Biochemist: Which surface of the target, a RimI-like ribosomal protein S18 acetylase from Spelaeicoccus albus, does this 77-residue minibinder cover?

Target sequence: MNGLRDIGQVRKQSAVFNIRGASRSDLTGLLEVQRQAGRSTSSRFCDAISQSISDPSLRFVVAKSDDVLVGWAKTKHFEDPDKAAPAGHYLMGVTVAPNFRRMGVASALVKTRLDWIRQRDNLAYYFTNVSNEASIALHRNPDFYEFARGPQFRSIPFDGEHGILSCANLR

Starting binder: MLEDMSYEELIEYFKEHFPAFAEAGEAAYRARLAGSIEEAKEILDEAYDAYNQGVEFDPDDPDEREFYQIIRLLRAS

Backbone model:
């Protein structure tokens, strides 16, 4: 416990879920996670997520607790740079059911995807709004650092200079 | 098309397409009608933060783009 918080609390919460590759049979559970999180369950979302599950060029994972989906995450690979956004592997999409937040699910989803990317690349990226303190905190461990700031990354606009593109060295 | 909508039309579109945020949309609308422009913006910023709690942007999610665009348009009005 030295300078750290009680490890027992964190370990106990972390031990309640498993992560695996997503399959098309997970779609209903994914939509329920979206509904619980107040995020989209539209037909457009369903189509996009179904294509991503079937795409071998990316990693799509789900987190389960006692056969219930409690979170999901995916990657995206870009062959070409787009202005300030480098070519490479990105963390793109993570959602955790509100009742399972602060239990290590999101962090495990980040780690699982980074482990997959590490086998293929030396760097990983993500971007978010500077005001998204929860996303920034989530990616602080592993050690993401600010790579660039700007009004747009990969066609996602941000107010003024409020988009942050971050990078992690996987070696 | 969203850019052509009035504040009221945007609020109704927002409540319809993002029902988990219907109360926030109504509250922002009422604050706007009362002339409390900064309060309306604060309500919208809180909704945006709640929608994006602990998440990464996904340019392949068209609903995420639309949520952001609605918030931006309402804040600019």
């Amino acid at each position: 416990m030295n300078g750290l918080r009680d490890i027992g609390q964190v370990r106990k919460q972390s031990a309640v879920f498993n992560i695996r590759g997503a399959s098309r049979s997970d779609l209903t559970g994914l939509l329920e996670v979206q509904r619980q999180a107040g995020r989209s369950t539209s037909s457009r979302f369903c189509d996009a997520i179904s294509q991503s599950i079937s795409d071998p060029s990316l990693r799509f994972v789900v987190a389960k607790s006692d056969d219930v989906l409690v979170g999901w995450a995916k990657t995206k690979h870009f062959e070409d740079p787009d202005k300030a956004a480098p070519a490479g592997h990105y963390l793109m999409g993570v959602t955790v059911a509100p009742n399972f937040r602060r239990m290590g699910v999101a962090s495990a989803l980040v780690k699982t995807r980074l482990d997959w990317i590490r086998q293929r690349d030396n760097l990983a990226y993500y971007f978010t709004n500077v005001s998204n303190e929860a996303s920034i905190a989530l990616h602080r461990n592993p050690d993401f650092y600010e790579f660039a700031r700007g009004p747009q990354f990969r066609s996602i606009p941000f107010d003024g200079e409020h988009g942050i593109l971050s990078c992690a060295n996987l070696r | 098309m969203l850019e052509d909508m009035s504040y009221e039309e945007l609020i109704e579109y927002f409540k319809e397409h993002f029902p988990a945020f219907a109360e926030a949309g109504e509250a922002a609308y009422r604050a706007r009608l009362a002339g409390s422009i900064e309060e309306a913006k604060e309500i919208l910023d809180e909704a945006y933060d709640a929608y994006n709690q602990g998440v990464e942007f996904d340019p392949d999610d068209p609903d995420e783009r639309e949520f952001y665009q609605i918030i931006r348009l309402l804040r600019a009005s």

Structural biologist: It covers several strands and their flanking helices and loops, a mixture of charged and hydrophobic side chains. Much of the contact comes from the binder's loop between helices 3 and 4. Every structure and effect here is a prediction, with no binding measurements behind it.

Biochemist: Each mutant is built on the reference, the best design so far, and compared with it. What does F21Y+F57D do?

Structural biologist: The modelled interaction gets stronger, and this becomes the reference. Both positions lie in binder loops. Residue 21 only grazes target G38 either way. D57 keeps the phenylalanine's packing against target F127, I156 and F158, but loses T128. These contacts don't explain the gain or say which replacement is responsible.

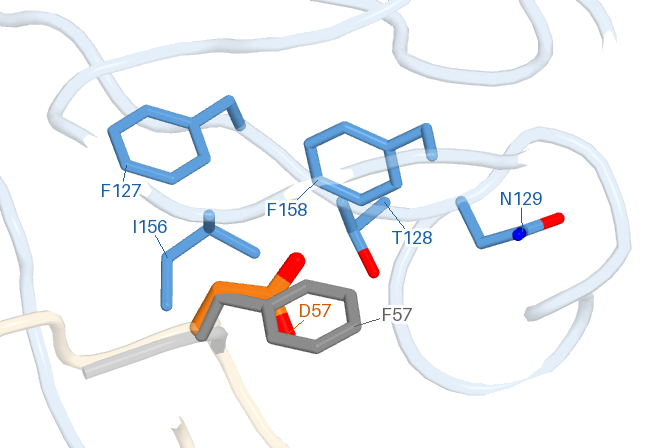
F57D beside target F127, T128, I156 and F158, with the old side chain gray, the new one orange and target residues blue. Throughout, dashed lines are the polar contacts of just the one model drawn; the text follows the consensus of the predictions, so the two can differ.

Biochemist: What about E66Y+R75F, both in helix 4?

Structural biologist: The calculation disfavors it. Binder E66 forms a salt bridge with target R44, and binder R75 with target D159. Neither aromatic replacement finds a steady partner. Binder D60 gains a bridge to target K74, but that apparently cannot offset the two lost charge pairs.

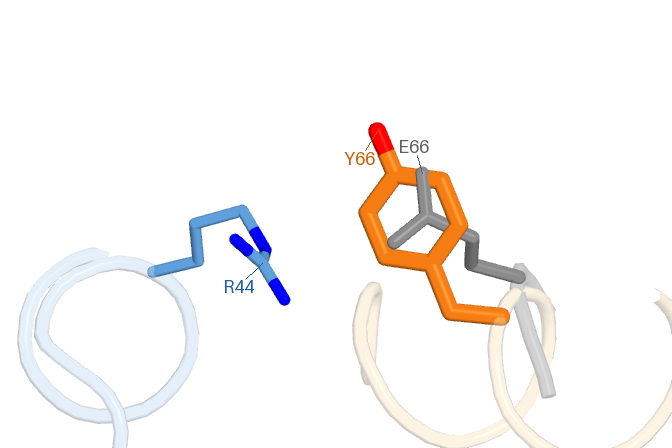
E66Y with target R44.

Biochemist: And D57F, restoring the phenylalanine?

Structural biologist: The modelled interaction weakens. F57 packs against target F127 and I156 but misses F158, while binder N52 loses a backbone hydrogen bond to target N132, and binder P59 leaves target R154. Since Y21 stays, this isolates a preference for aspartate at 57, despite the hydrophobic neighbors.

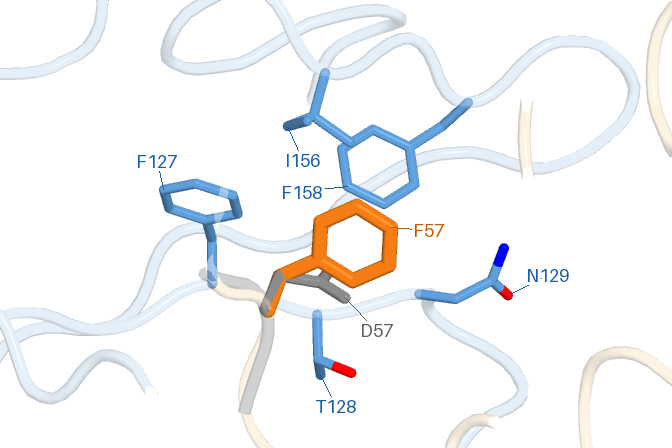
D57F among target F127, I156 and F158.

Biochemist: How does D60N+E64W fare?

Structural biologist: It is strongly disfavored by the calculation. In the reference, the binder's loop residue D60 pairs with target K76, and its helix 4 residue E64 with target R39. The mutant has no reliable pose, so I can't describe new contacts. Either lost charge, or the tryptophan's bulk, could be responsible.

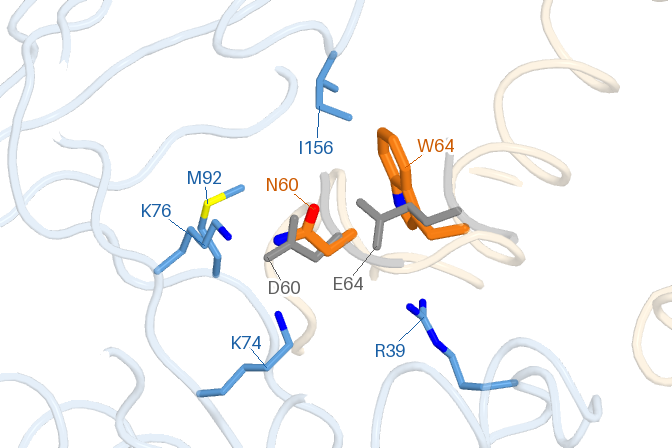
D60N+E64W near target R39, K74 and K76.

Biochemist: What happens with D61Q, just before helix 4?

Structural biologist: The modelled interaction gets weaker. Both side chains rest against target F45, but nearby binder D63 loses its salt bridge to target R44. The shorter, charged aspartate may help position the start of that helix.

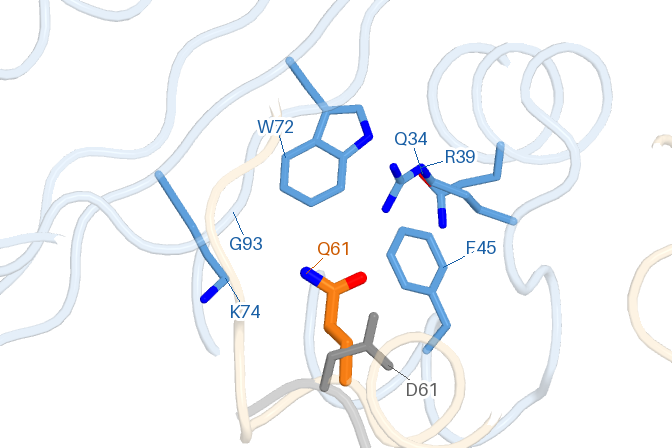
D61Q near target R39 and F45.

Biochemist: And D60K?

Structural biologist: A much weaker modelled interaction results, with no dependable placement of the binder. D60 both packs against target K76 and forms a salt bridge with it. Lysine would put a positive charge there, with target K74 also close, so repulsion is a plausible cause.

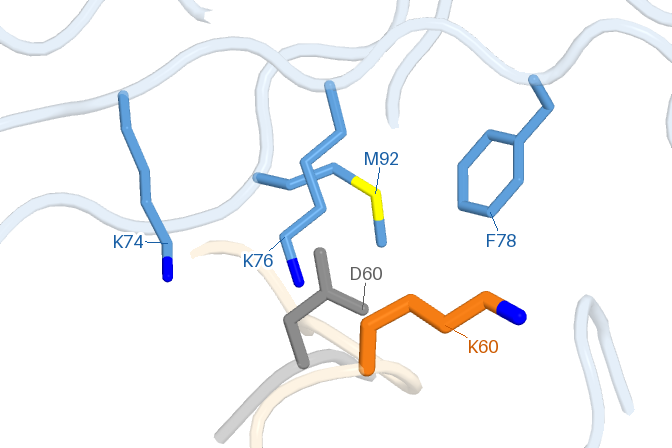
D60K near target K74, K76, F78 and M92.

Biochemist: What of V55Q+E56R, in the same loop?

Structural biologist: This pair is disfavored by the calculation, and its pose is uncertain. Binder V55 ordinarily lies against target R39, its backbone hydrogen-bonding to target N132 and S135. Binder E56 nestles among target L91, V94 and H139, forms a salt bridge with R113, and hydrogen-bonds to H139 and the backbone of M92 and G93. Arginine seems poorly suited to that network, though the two replacements aren't separated.

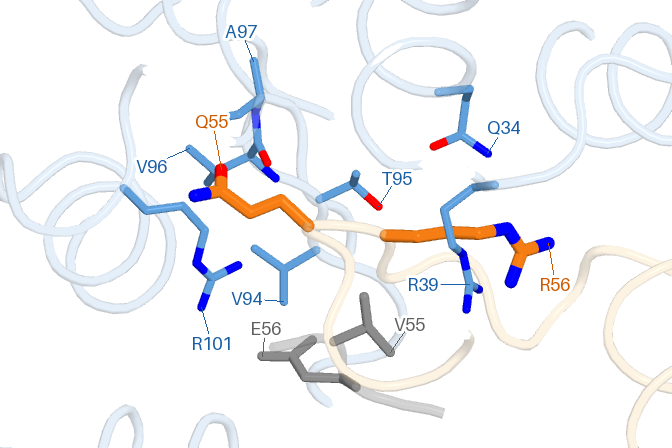
V55Q+E56R overlaid on the reference pose, near target R39, V94, T95 and R101.

Biochemist: How about D58E+E64Q?

Structural biologist: The modelled interaction becomes weaker. Binder D58, in the loop, bridges to target K74 and touches M92. The longer E58 instead pairs with target R39, packs against W72 and G93, and hydrogen-bonds to the V94 backbone. Binder Q64 gives up the glutamate's bridge to R39. The loop seems to shift: binder Q53 and V55 gain contacts, but D57 leaves target I156 and F158, and P59 leaves target R154.

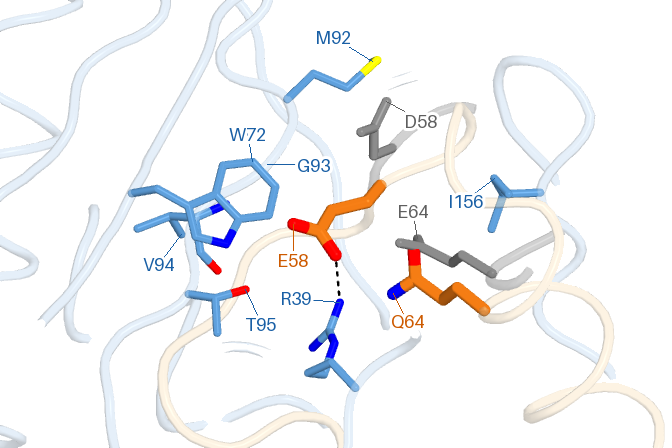
D58E+E64Q with target R39, W72, M92, G93 and V94.

Biochemist: And E64Q alone?

Structural biologist: The calculation favors it, so it joins the reference. Q64 hardly reaches target R39, yet new packing appears between binder F18 and target S40, binder A20 and target G38, and binder E56 and target Y126. Releasing the salt bridge may let the binder settle better. This also points to D58E as the liability in the previous pair.

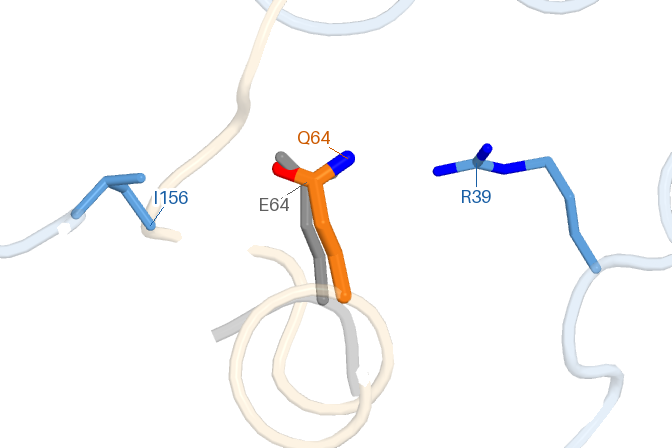
E64Q with target R39 and I156.

Biochemist: What does R75K do?

Structural biologist: It strengthens the modelled interaction and is carried forward. In the current reference, binder R75 only brushes target D159, whereas K75 forms a salt bridge with it. The charge is the same, so lysine's reach or geometry probably fits better at this end of helix 4.

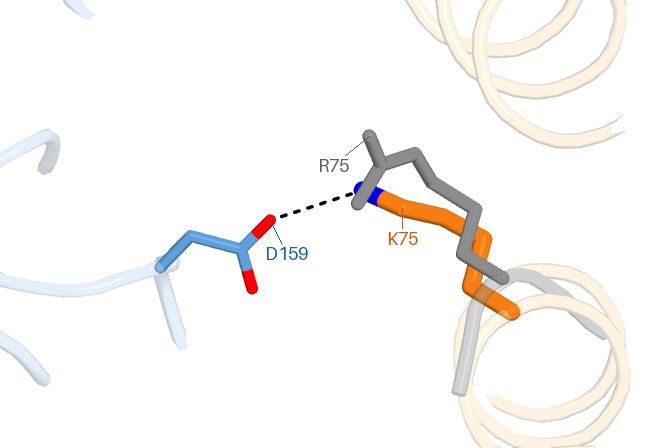
R75K with target D159.

Biochemist: What about D49A+D61G?

Structural biologist: The modelled interaction gets far weaker, and no trustworthy pose emerges. Binder D49, in helix 3, hydrogen-bonds to target S131, and binder D61 packs against target F45. Alanine cannot make that hydrogen bond, while glycine removes the side chain and may loosen the loop. Either could contribute.

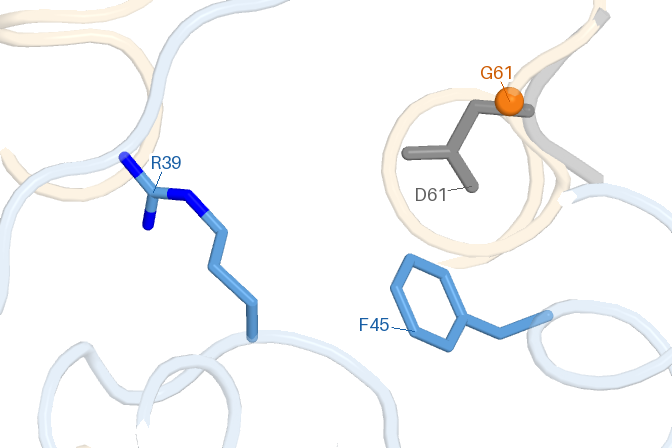
D61G near target R39 and F45.

Biochemist: And D57Q?

Structural biologist: The calculation disfavors glutamine here. Like D57, it makes a backbone-to-backbone hydrogen bond with target F127 and packs against F127, I156 and F158. Binder V55 even gains a hydrogen bond to target T128. However, binder Y48 and D49 lose their hold on target N129 and S131, suggesting that the cost falls on helix 3.

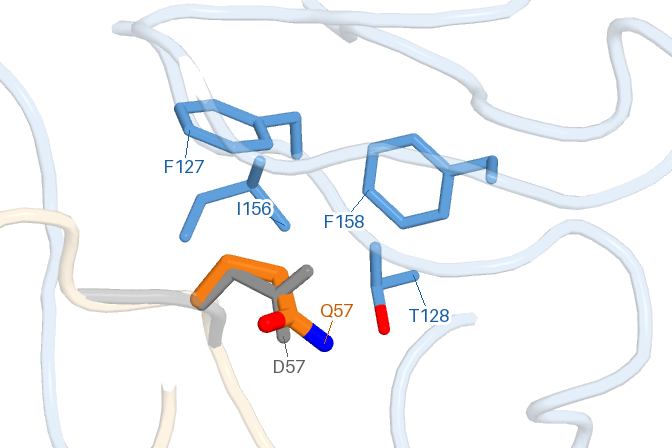
D57Q among target F127, T128, I156 and F158.

Biochemist: Does E66D change anything?

Structural biologist: The modelled interaction is essentially unchanged, and the reference keeps E66. Both acids form the salt bridge to target R44, so charge appears to matter more than length here.

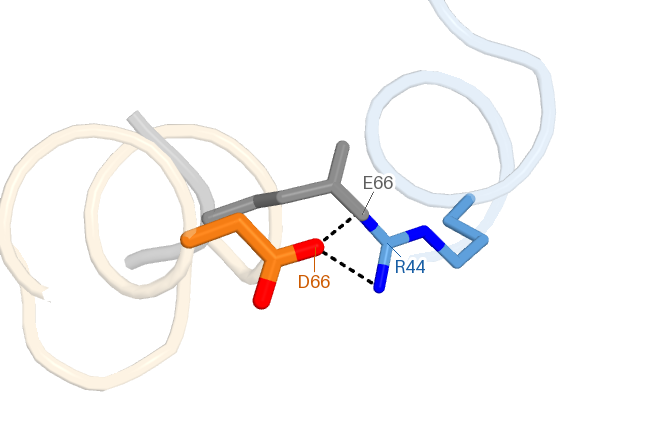
E66D with target R44.

Biochemist: How does D57P compare?

Structural biologist: It weakens the modelled interaction. Proline packs against target F127, T128 and I156, but lacks an amide hydrogen, and the backbone bond to F127 disappears along with the F158 contact. Despite some new packing elsewhere, binder G54 and V55 lose their hydrogen bonds to target N132, and binder E56 leaves target Y126. All three alternatives to D57 disturb other contacts, so aspartate may best support the loop's shape.

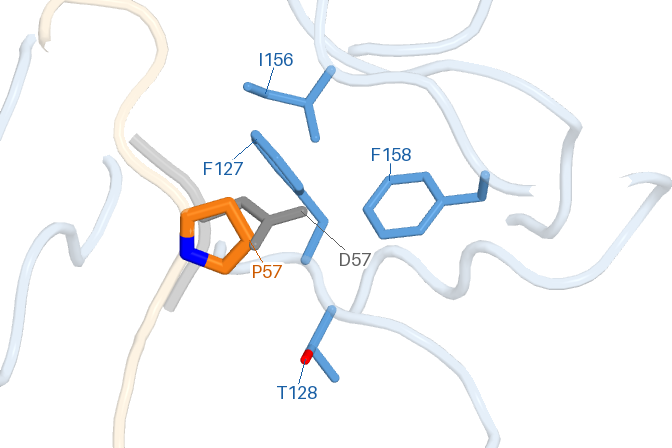
D57P among target F127, T128, I156 and F158.

Biochemist: What about V55S?

Structural biologist: Serine is favored by the calculation and enters the reference. The backbone of binder V55 hydrogen-bonds to target N132 and S135. S55 keeps only the S135 bond, but packs against target V94 and hydrogen-bonds to its backbone, something valine's side chain cannot do. Binder D60 gains target M92, and binder R65 bonds to the backbone of target R154. Binder F18 and E56 lose some contacts, which the gains apparently outweigh.

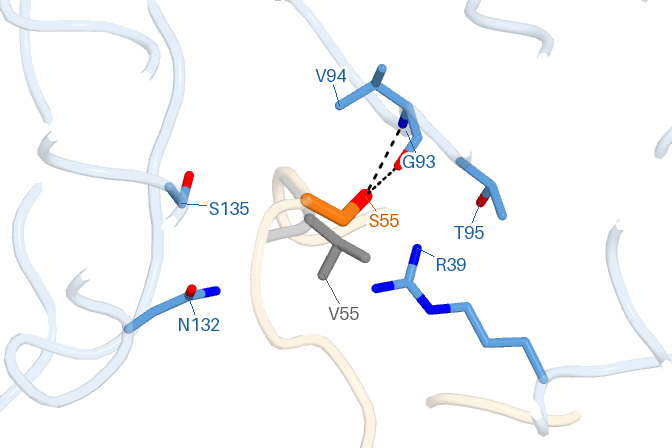
V55S with target V94, N132 and S135.

Biochemist: And D58S?

Structural biologist: The calculation strongly disfavors it. Serine still touches target M92 but cannot form the salt bridge to K74. Binder D57 gains a hydrogen bond to target T128, while the new contacts of binder D60 and R65 vanish. With D58E also losing K74, aspartate seems to supply both the charge and the length needed.

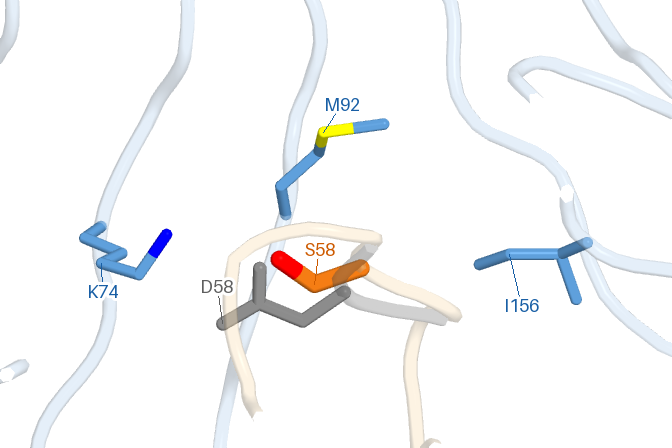
D58S with target K74, M92 and I156.

Biochemist: Which design comes out best overall?

Structural biologist: The one carrying F21Y+V55S+F57D+E64Q+R75K. Its modelled interaction is far stronger than the starting binder's, and its interface is predicted with confidence.

Final binder: MLEDMSYEELIEYFKEHFPAYAEAGEAAYRARLAGSIEEAKEILDEAYDAYNQGSEDDPDDPDQREFYQIIRLLKAS

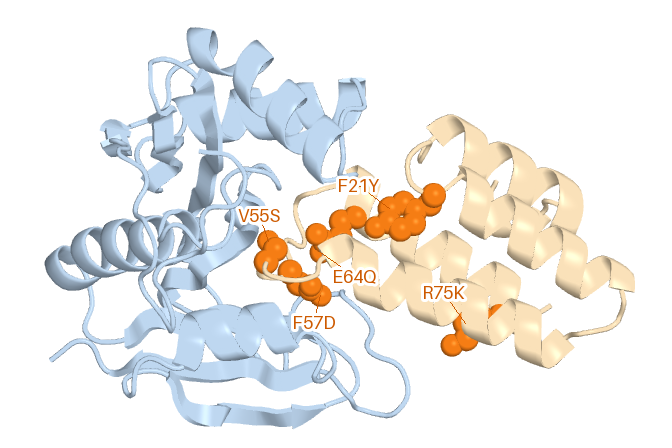
The whole final complex, with the target pale blue, the binder pale orange and side chains that differ from the start as orange spheres.

Biochemist: So what does this target want from a binder?

Structural biologist: The predictions favor an acidic loop with closely fitted side chains. That means a small hydrogen-bonding serine at binder position 55, glutamate at 56 facing target R113 and H139, and aspartates at 57 beside target F127, at 58 facing K74, at 60 facing K76 and at 61 against F45. In helix 3, the favored design retains Y48 and D49 against target N129 and S131. In helix 4, it has D63 and an acid at 66 for target R44, neutral glutamine at 64, and lysine at 75 for target D159.

The calculation argues against positive charge at 60, against phenylalanine, glutamine or proline at 57, and against lengthening or neutralizing D58 or D61. Arginine at 56 and aromatics at 64, 66 and 75 are also suspect, though they appear only in paired replacements.